# Swaps in an antibody Fv against ribosomal protein eL18

The target was large ribosomal subunit protein eL18: MKRTGSTNSHLRKLISLLKKQERPLWHAVAEELEGPSRKRPHVNLYKIDKYTNDGDIVVVPGKVLGIGKLSHKVTVIALDFSASALNKIRKSGSNALPLTEGINAINKGATVRLMKG

The starting Fv, with heavy (HC) and light (LC) chains each numbered sequentially: VH: EVQLVQSGAEVKKPGASVKVSCKASGYNVLIYGMHWVRQAPGQGLEWIGGIYLLFDEIKYRQKFQGRVTMTADTSTSTVYMELSSLRSEDTAVYYCARTTAYFLFSPSDTGFGVWGQGTLVTVSS VL: DVQVTQSPSSLSASVGDRVTITCRSSQSLLDSYGLNALSWYLHKPGKAPQLLIYEADNRASGVPDRFSGSGSGTDFTLTISSLQPEDFATYYCMQGYDDPLTFGQGTKVEIK

Predicted starting complex, target first:
Amino acid sequence: MKRTGSTNSHLRKLISLLKKQERPLWHAVAEELEGPSRKRPHVNLYKIDKYTNDGDIVVVPGKVLGIGKLSHKVTVIALDFSASALNKIRKSGSNALPLTEGINAINKGATVRLMKG
Amino acid sequence: EVQLVQSGAEVKKPGASVKVSCKASGYNVLIYGMHWVRQAPGQGLEWIGGIYLLFDEIKYRQKFQGRVTMTADTSTSTVYMELSSLRSEDTAVYYCARTTAYFLFSPSDTGFGVWGQGTLVTVSS
Amino acid sequence: DVQVTQSPSSLSASVGDRVTITCRSSQSLLDSYGLNALSWYLHKPGKAPQLLIYEADNRASGVPDRFSGSGSGTDFTLTISSLQPEDFATYYCMQGYDDPLTFGQGTKVEIK
Repeated sequence: MKRTGSTNSHLRKLISLLKKQERPLWHAVAEELEGPSRKRPHVNLYKIDKYTNDGDIVVVPGKVLGIGKLSHKVTVIALDFSASALNKIRKSGSNALPLTEGINAINKGATVRLMKG
Repeated sequence: EVQLVQSGAEVKKPGASVKVSCKASGYNVLIYGMHWVRQAPGQGLEWIGGIYLLFDEIKYRQKFQGRVTMTADTSTSTVYMELSSLRSEDTAVYYCARTTAYFLFSPSDTGFGVWGQGTLVTVSS
Repeated sequence: DVQVTQSPSSLSASVGDRVTITCRSSQSLLDSYGLNALSWYLHKPGKAPQLLIYEADNRASGVPDRFSGSGSGTDFTLTISSLQPEDFATYYCMQGYDDPLTFGQGTKVEIK
């Protein structure tokens, strides 16, 4: 379904939703997203691979980029993904999720890593 | 655990309206798209429209524009589809369906991962 | 409107057979994210449709690995590697690339 609202409007509504969550993680993500778009993290797969173990969950309050590969299975939750990153994550057997689905998918008490770079 | 439960079957006369409900449980109804799809007897599946509550976005298939209204009550996690000026060709099973992943910047829908049980609407004179 | 056309419209098969269903789109379904906006559904009378495959080749959660999807752009295939008794149903493809969202006309898989 094609969306007619502006990206900035949709982002503000996402930020408001994140601020209403119980976990401090989502409040930290909301703070990052409120900042200038040029300051949001861009994180390549090789960094995610380096700083994660099999079965980990990582949240990027920015864009995941496609340089590198994942050598183990992780769940990557981000604001945005490059086409290359999304394809590589899924082909490695890992999961790529939007922030909205990350709110639903993460159980209370699950260990989650916030990555900013 | 994610479920969509629809209201029961309806029998209507031509020119009337029908309002079908879809109650969501097991997830936050704001963060996924909700779509309506129908199947008339002997026919395939036909998309009617969709609603994305978080973004205040609603889209209808053009042939239904002016006859269909989609609304929601977030306090009860319920989405409604109302079809007016009913005709015999509107006789169908009406389904609500939730999207899979929804990427904020993606231009495409990825699919319908969870479906309601369907609501038979019969329009007869 | 983007149209998707399935082939065949029906087929007869036995348990254990390999079944192939095709879906052809009137325009490319490959989006700017490099994803094919094409999904496959199983539908039995009196039951809700069930998602099998999304984004052309990703198996939905809980779907057996005998179901696989392939293809890109305009031509897509659903394959059932070894048909089981519960697989006799009608199968639909759907494009999610552009409004209105559209389904194929369906492929009925029947017992031989």

All structures and binding outcomes here were computed, not measured.

## Trial 1: LC D98L

LC D98L, in CDR-L3, came out far behind the starting design in the prediction. The aspartate had rested against target Lys2, whereas leucine found no lasting partner, and HC Glu57 lost its hydrogen bond to the backbone of target Thr4. An acid probably suited this basic N-terminal stretch better than a hydrocarbon did. The swap was dropped.

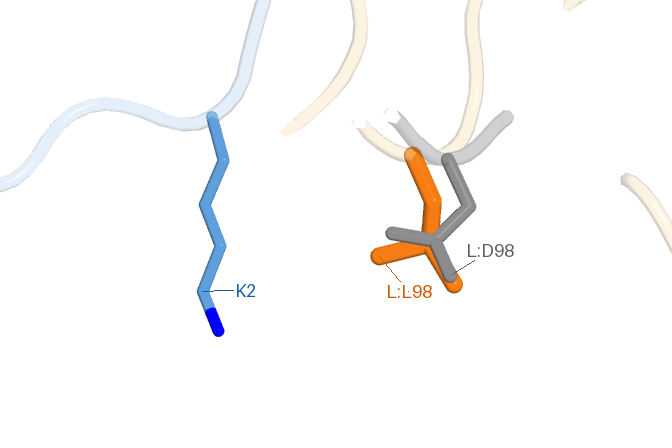
LC D98L beside target Lys2, with the old side chain gray, the new one orange and the target blue. Dashes in these pictures mark polar contacts in a single prediction; some don't hold up in repeat predictions, and the text doesn't count them.

## Trial 2: HC F55Y/P107V

HC F55Y/P107V was predicted to improve binding and became the working design. In CDR-H2, Tyr55 behaved like the phenylalanine, lying against target His10 and hydrogen-bonding through its backbone to target Lys13. In CDR-H3, Pro107 had grazed target Lys2, while valine grazed Met1 and Arg3 instead. Such similar contacts did not explain the gain, and neither swap could be credited alone.

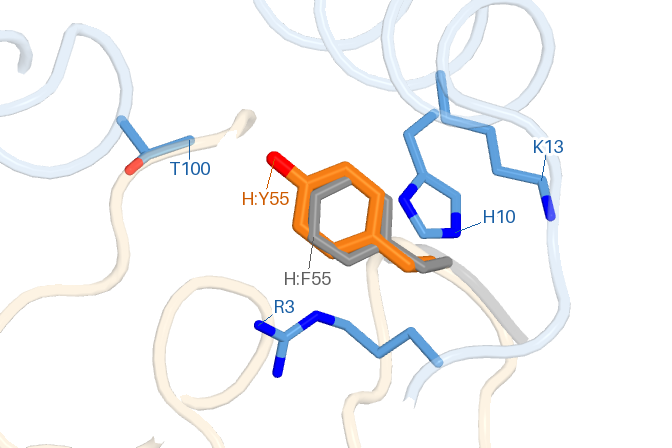
HC F55Y with target Arg3, His10, Lys13 and Thr100.

## Trial 3: LC N58R

With LC N58R, in CDR-L2, the Fv came out ahead in the prediction, and the swap was kept. Asparagine had only brushed target Arg90 and Lys91; arginine settled against Arg90 despite their like charges. Guanidinium groups can stack, and LC Glu55, a salt-bridge partner of target Arg90, may have softened the repulsion.

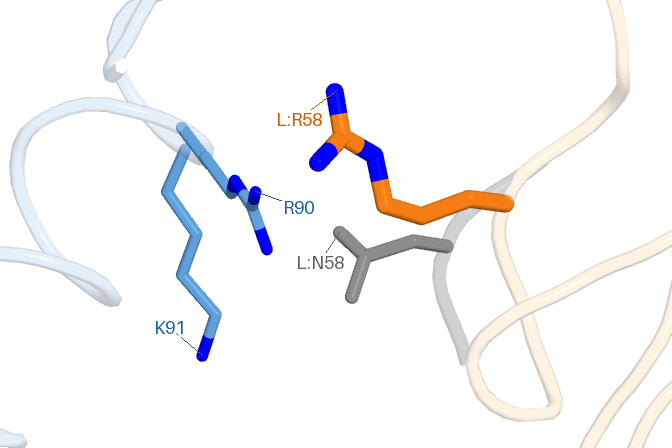
LC N58R near target Arg90 and Lys91.

## Trial 4: LC D99V

The CDR-L3 swap LC D99V was predicted to impair binding and was set aside. Aspartate had contacted target Met1 and Lys2 and hydrogen-bonded to the Lys2 backbone. Valine retained only Met1, and HC Ala101 also lost touch with target Pro98. A valine side chain cannot accept a hydrogen bond, which likely contributed to the cost.

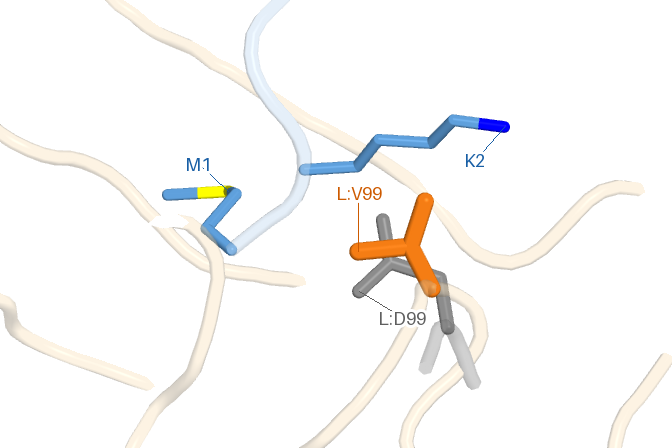
LC D99V with target Met1 and Lys2.

## Trial 5: LC R58E

Reversing a charge with LC R58E put the variant far behind the working design in the prediction. Glutamate might have seemed a natural partner for target Arg90, but it lay against target Ser84, and the Fv shifted position. HC Tyr32 traded its hydrogen bond to target Glu101 for one to Arg90, while HC Ile31 and His35 let go of target Thr100 and Met1, respectively. New contacts, including HC Thr100 against target Ala83, apparently did not compensate. LC Arg58 stayed.

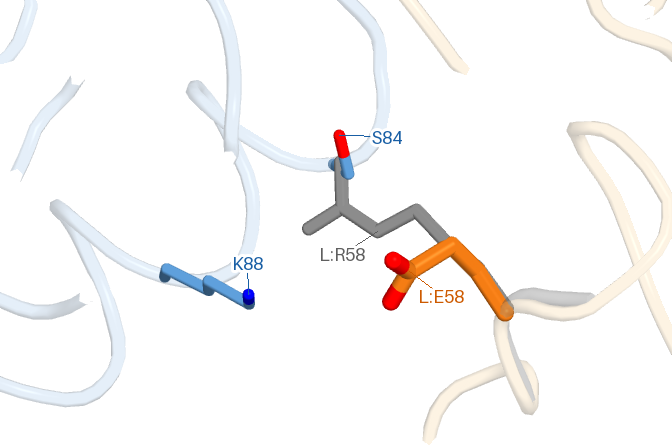
LC R58E with target Ser84 and Lys88, the old binder superimposed on the new pose.

## Trial 6: HC D56G/LC D99E

Together, HC D56G/LC D99E came out behind in the prediction, and neither was retained. Glycine removed the CDR-H2 salt bridge to Lys13, on a target helix. LC Glu99 preserved the Met1 contact and the backbone hydrogen bond at the target's N-terminus, but no longer nestled against Lys2. The missing charge pair, the longer acid or both could have been responsible.

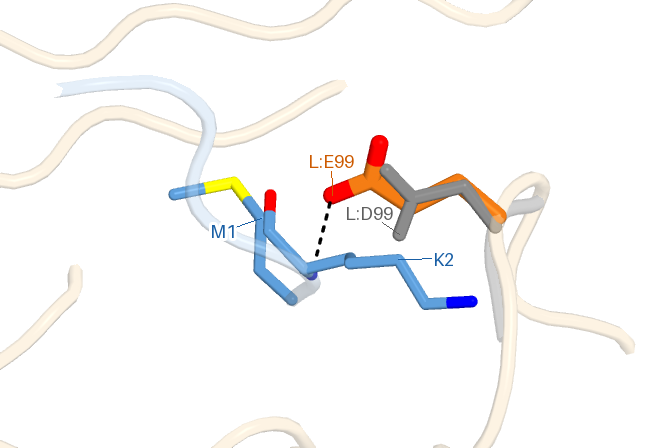
LC D99E beside target Met1 and Lys2.

## Trial 7: HC Y52L

HC Y52L was predicted to impair binding severely and was discarded. This CDR-H2 tyrosine had lain against target Met1 and Arg3, and with leucine the Fv could not be placed reliably on the target. That left no new contacts to interpret, but a broad aromatic face plausibly supported those two long, flexible side chains better than a smaller, branched group.

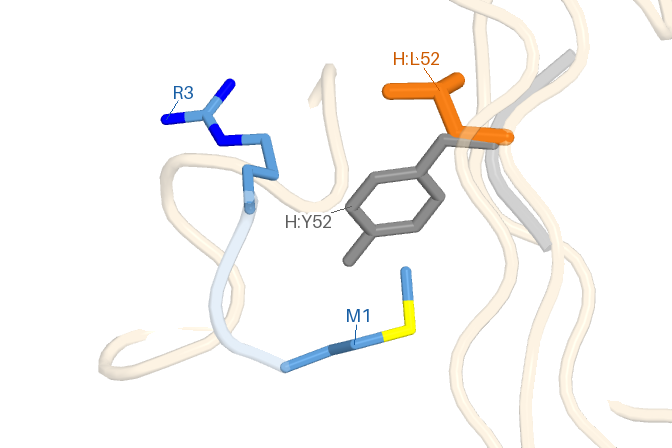
HC Y52L with target Met1 and Arg3, the variant overlaid on the earlier design's pose.

## Trial 8: HC Y102F

Removing a CDR-H3 hydroxyl with HC Y102F brought the variant out ahead in the prediction, making it the working design. Tyrosine had leaned on target Arg3 and hydrogen-bonded to it; phenylalanine merely skimmed target Arg3, Pro98 and Thr100.

Elsewhere, HC Tyr55 now met target Arg3, and the backbones of HC Ser108 and LC Tyr97 formed hydrogen bonds to target Arg3 and Lys2, respectively. In exchange, HC Glu57 gave up a hydrogen bond to target Thr4 and its packing against His10, and LC Asp98 lost a salt bridge to target Lys2. Releasing Arg3 from the hydroxyl may have let the target's N-terminus seat more favorably among the loops.

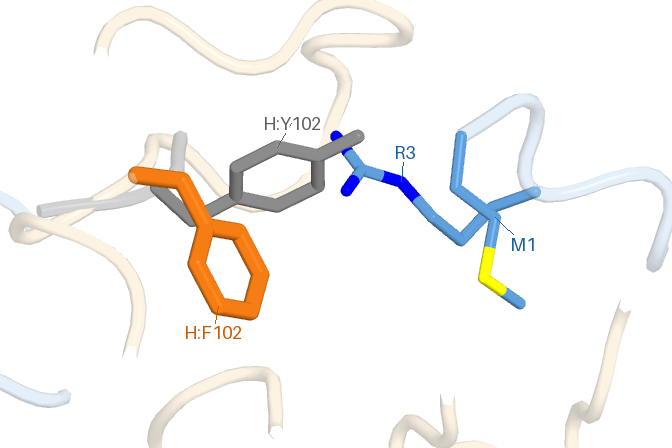
HC Y102F with target Met1 and Arg3.

## Trial 9: HC L104H/D109Y

The CDR-H3 pair HC L104H/D109Y fell far behind in the prediction and was not carried forward. Leucine had fitted against His10, Leu11 and Leu14 on a target helix, while aspartate had hydrogen-bonded to the backbone of target Met1 and formed a salt bridge with Arg3. Neither replacement held a stable contact, and HC Tyr52 lost its packing against target Met1 and Arg3. Histidine was probably too polar for the leucine patch, and tyrosine lacked the acid's charge, but their separate costs were unresolved.

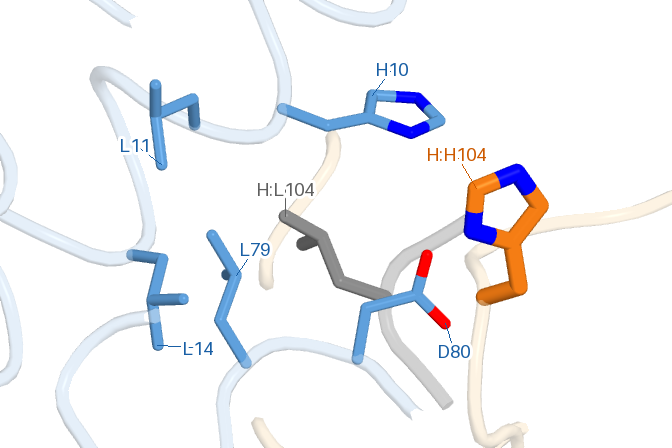
HC L104H with target His10, Leu11, Leu14, Leu79 and Asp80.

## Trial 10: HC N28I/V107D

HC N28I/V107D came out about level in the prediction, so the working design stood. In CDR-H1, Asn28 had brushed target Leu17, and isoleucine made similarly faint contact with Leu17, Gln21 and Ile103. HC Asp107 kept the valine's contact with target Lys2 and added a salt bridge to it. Either both swaps mattered little or their effects cancelled.

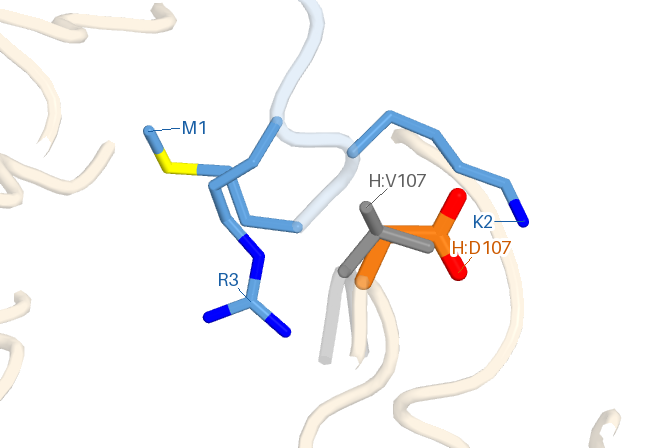
HC V107D with target Met1, Lys2 and Arg3.

## Trial 11: HC N28I/LC D99F

Combining HC N28I/LC D99F was predicted to impair binding greatly, and both swaps were dropped. No dependable arrangement of the complex emerged. HC Asn28 had been peripheral, whereas LC Asp99 had held target Met1 and Lys2, using a hydrogen bond that a phenyl ring could not supply. This trial alone could not apportion the loss.

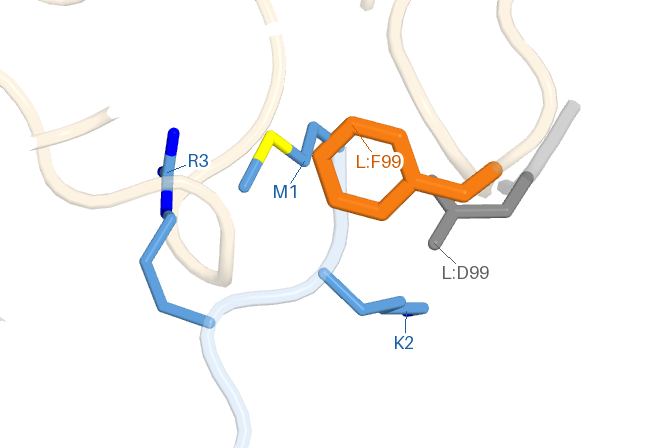
LC D99F with target Met1, Lys2 and Arg3, the variant overlaid on the earlier design's pose.

## Trial 12: HC N28I

On its own, HC N28I came out far behind in the prediction and was rejected. A glancing contact with target Leu17 gave way to equally light ones with Ile103 and Asn104, too little to explain the drop. Farther away, HC Ser108 and LC Tyr97 lost their backbone hydrogen bonds, and target Arg3 exchanged packing with HC Tyr52 for contacts with HC Phe102 and Leu104. The result suggested that HC V107D had offset a real penalty in trial 10.

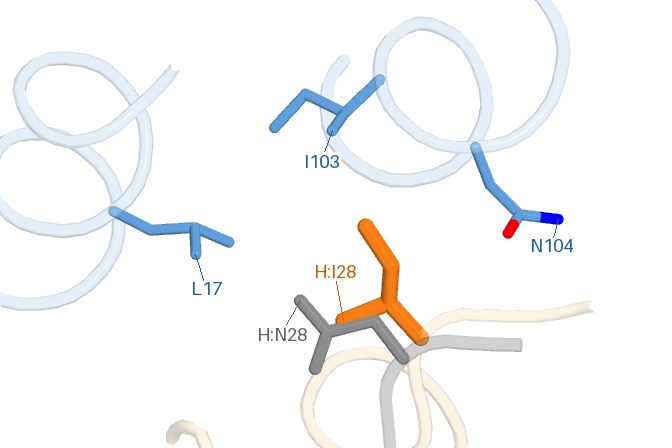
HC N28I near target Leu17, Ile103 and Asn104.

## Trial 13: LC D99F

LC D99F alone was predicted to impair binding sharply, so the aspartate remained. Phenylalanine touched target Lys2 but lost both Met1 and the hydrogen bond to the Lys2 backbone. HC His35 and Tyr52 also parted from target Met1. The bulky ring may have unseated that residue, which would fit a heavier penalty than valine's.

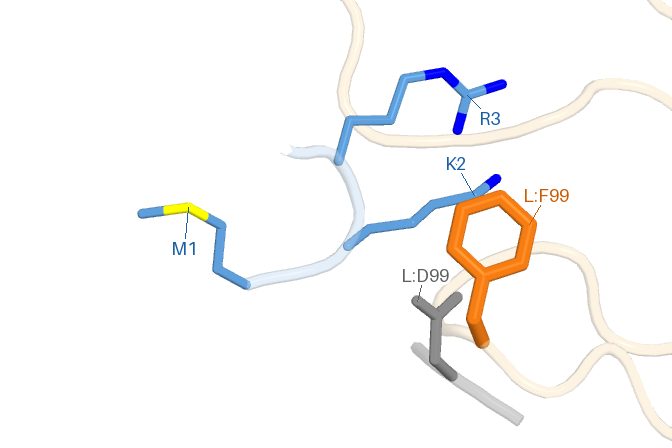
LC D99F beside target Met1, Lys2 and Arg3.

## Trial 14: HC N28F/LC Y33F

The prediction placed HC N28F/LC Y33F far behind, leaving the working design unchanged. HC Asn28 had scarcely reached target Leu17, while LC Tyr33, in CDR-L1, had hydrogen-bonded to target Asp80 and rested on Leu86. The variant yielded no trustworthy binding geometry. Losing the hydroxyl was one possible cause, but so was another hydrophobic residue at HC position 28.

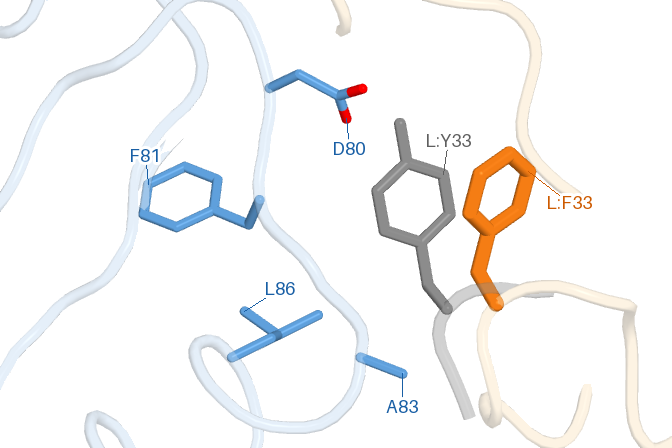
LC Y33F with target Asp80, Phe81, Ala83 and Leu86, the variant overlaid on the earlier design's pose.

## Final design: HC F55Y/Y102F/P107V and LC N58R

The best design was that of trial 8, which also carried the swaps from trials 2 and 3. It came out far ahead of the start in the prediction, with a confidently modelled interface.

Its sequence: VH: EVQLVQSGAEVKKPGASVKVSCKASGYNVLIYGMHWVRQAPGQGLEWIGGIYLLYDEIKYRQKFQGRVTMTADTSTSTVYMELSSLRSEDTAVYYCARTTAFFLFSVSDTGFGVWGQGTLVTVSS VL: DVQVTQSPSSLSASVGDRVTITCRSSQSLLDSYGLNALSWYLHKPGKAPQLLIYEADRRASGVPDRFSGSGSGTDFTLTISSLQPEDFATYYCMQGYDDPLTFGQGTKVEIK

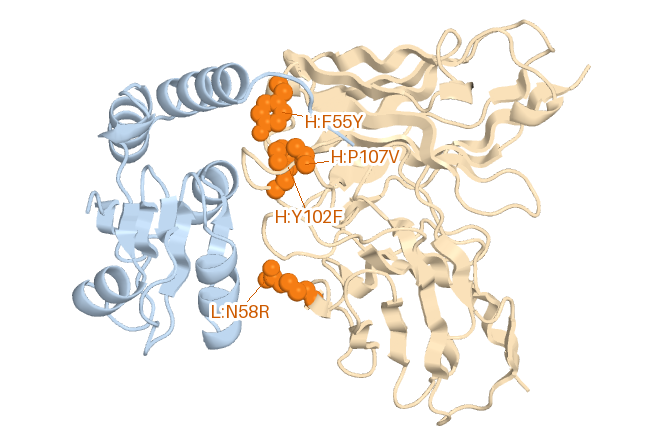
The whole final complex, with the target pale blue, the binder pale orange and side chains differing from the start as orange spheres.

## What eL18 wanted from a binder

The predictions favored a close fit around target Met1, Lys2 and Arg3, with an aromatic ring at HC 52, short acids at LC 98, LC 99 and HC 109, and backbone hydrogen bonds from both CDR3 loops. At HC 102 they preferred phenylalanine, even at the price of a direct hydrogen bond.

In the favored design, hydrophobic CDR-H3 residues covered the target's nonpolar patches: HC Leu104 on Leu11 and Leu14, HC Phe103 on Phe81, Leu86, Leu97 and Pro98, and HC Phe105 on Leu79, although neither phenylalanine was varied. Around them, HC Asp56 paired with target Lys13, LC Tyr33 with target Asp80, and LC Glu55 and Arg58 with target Arg90.

The predictions argued against hydrophobic replacements for the CDR-L3 acids, leucine at HC 52, and isoleucine for the seemingly peripheral HC Asn28. They also cautioned against matching by charge alone: at LC 58, beside a target arginine, arginine was strongly favored over glutamate.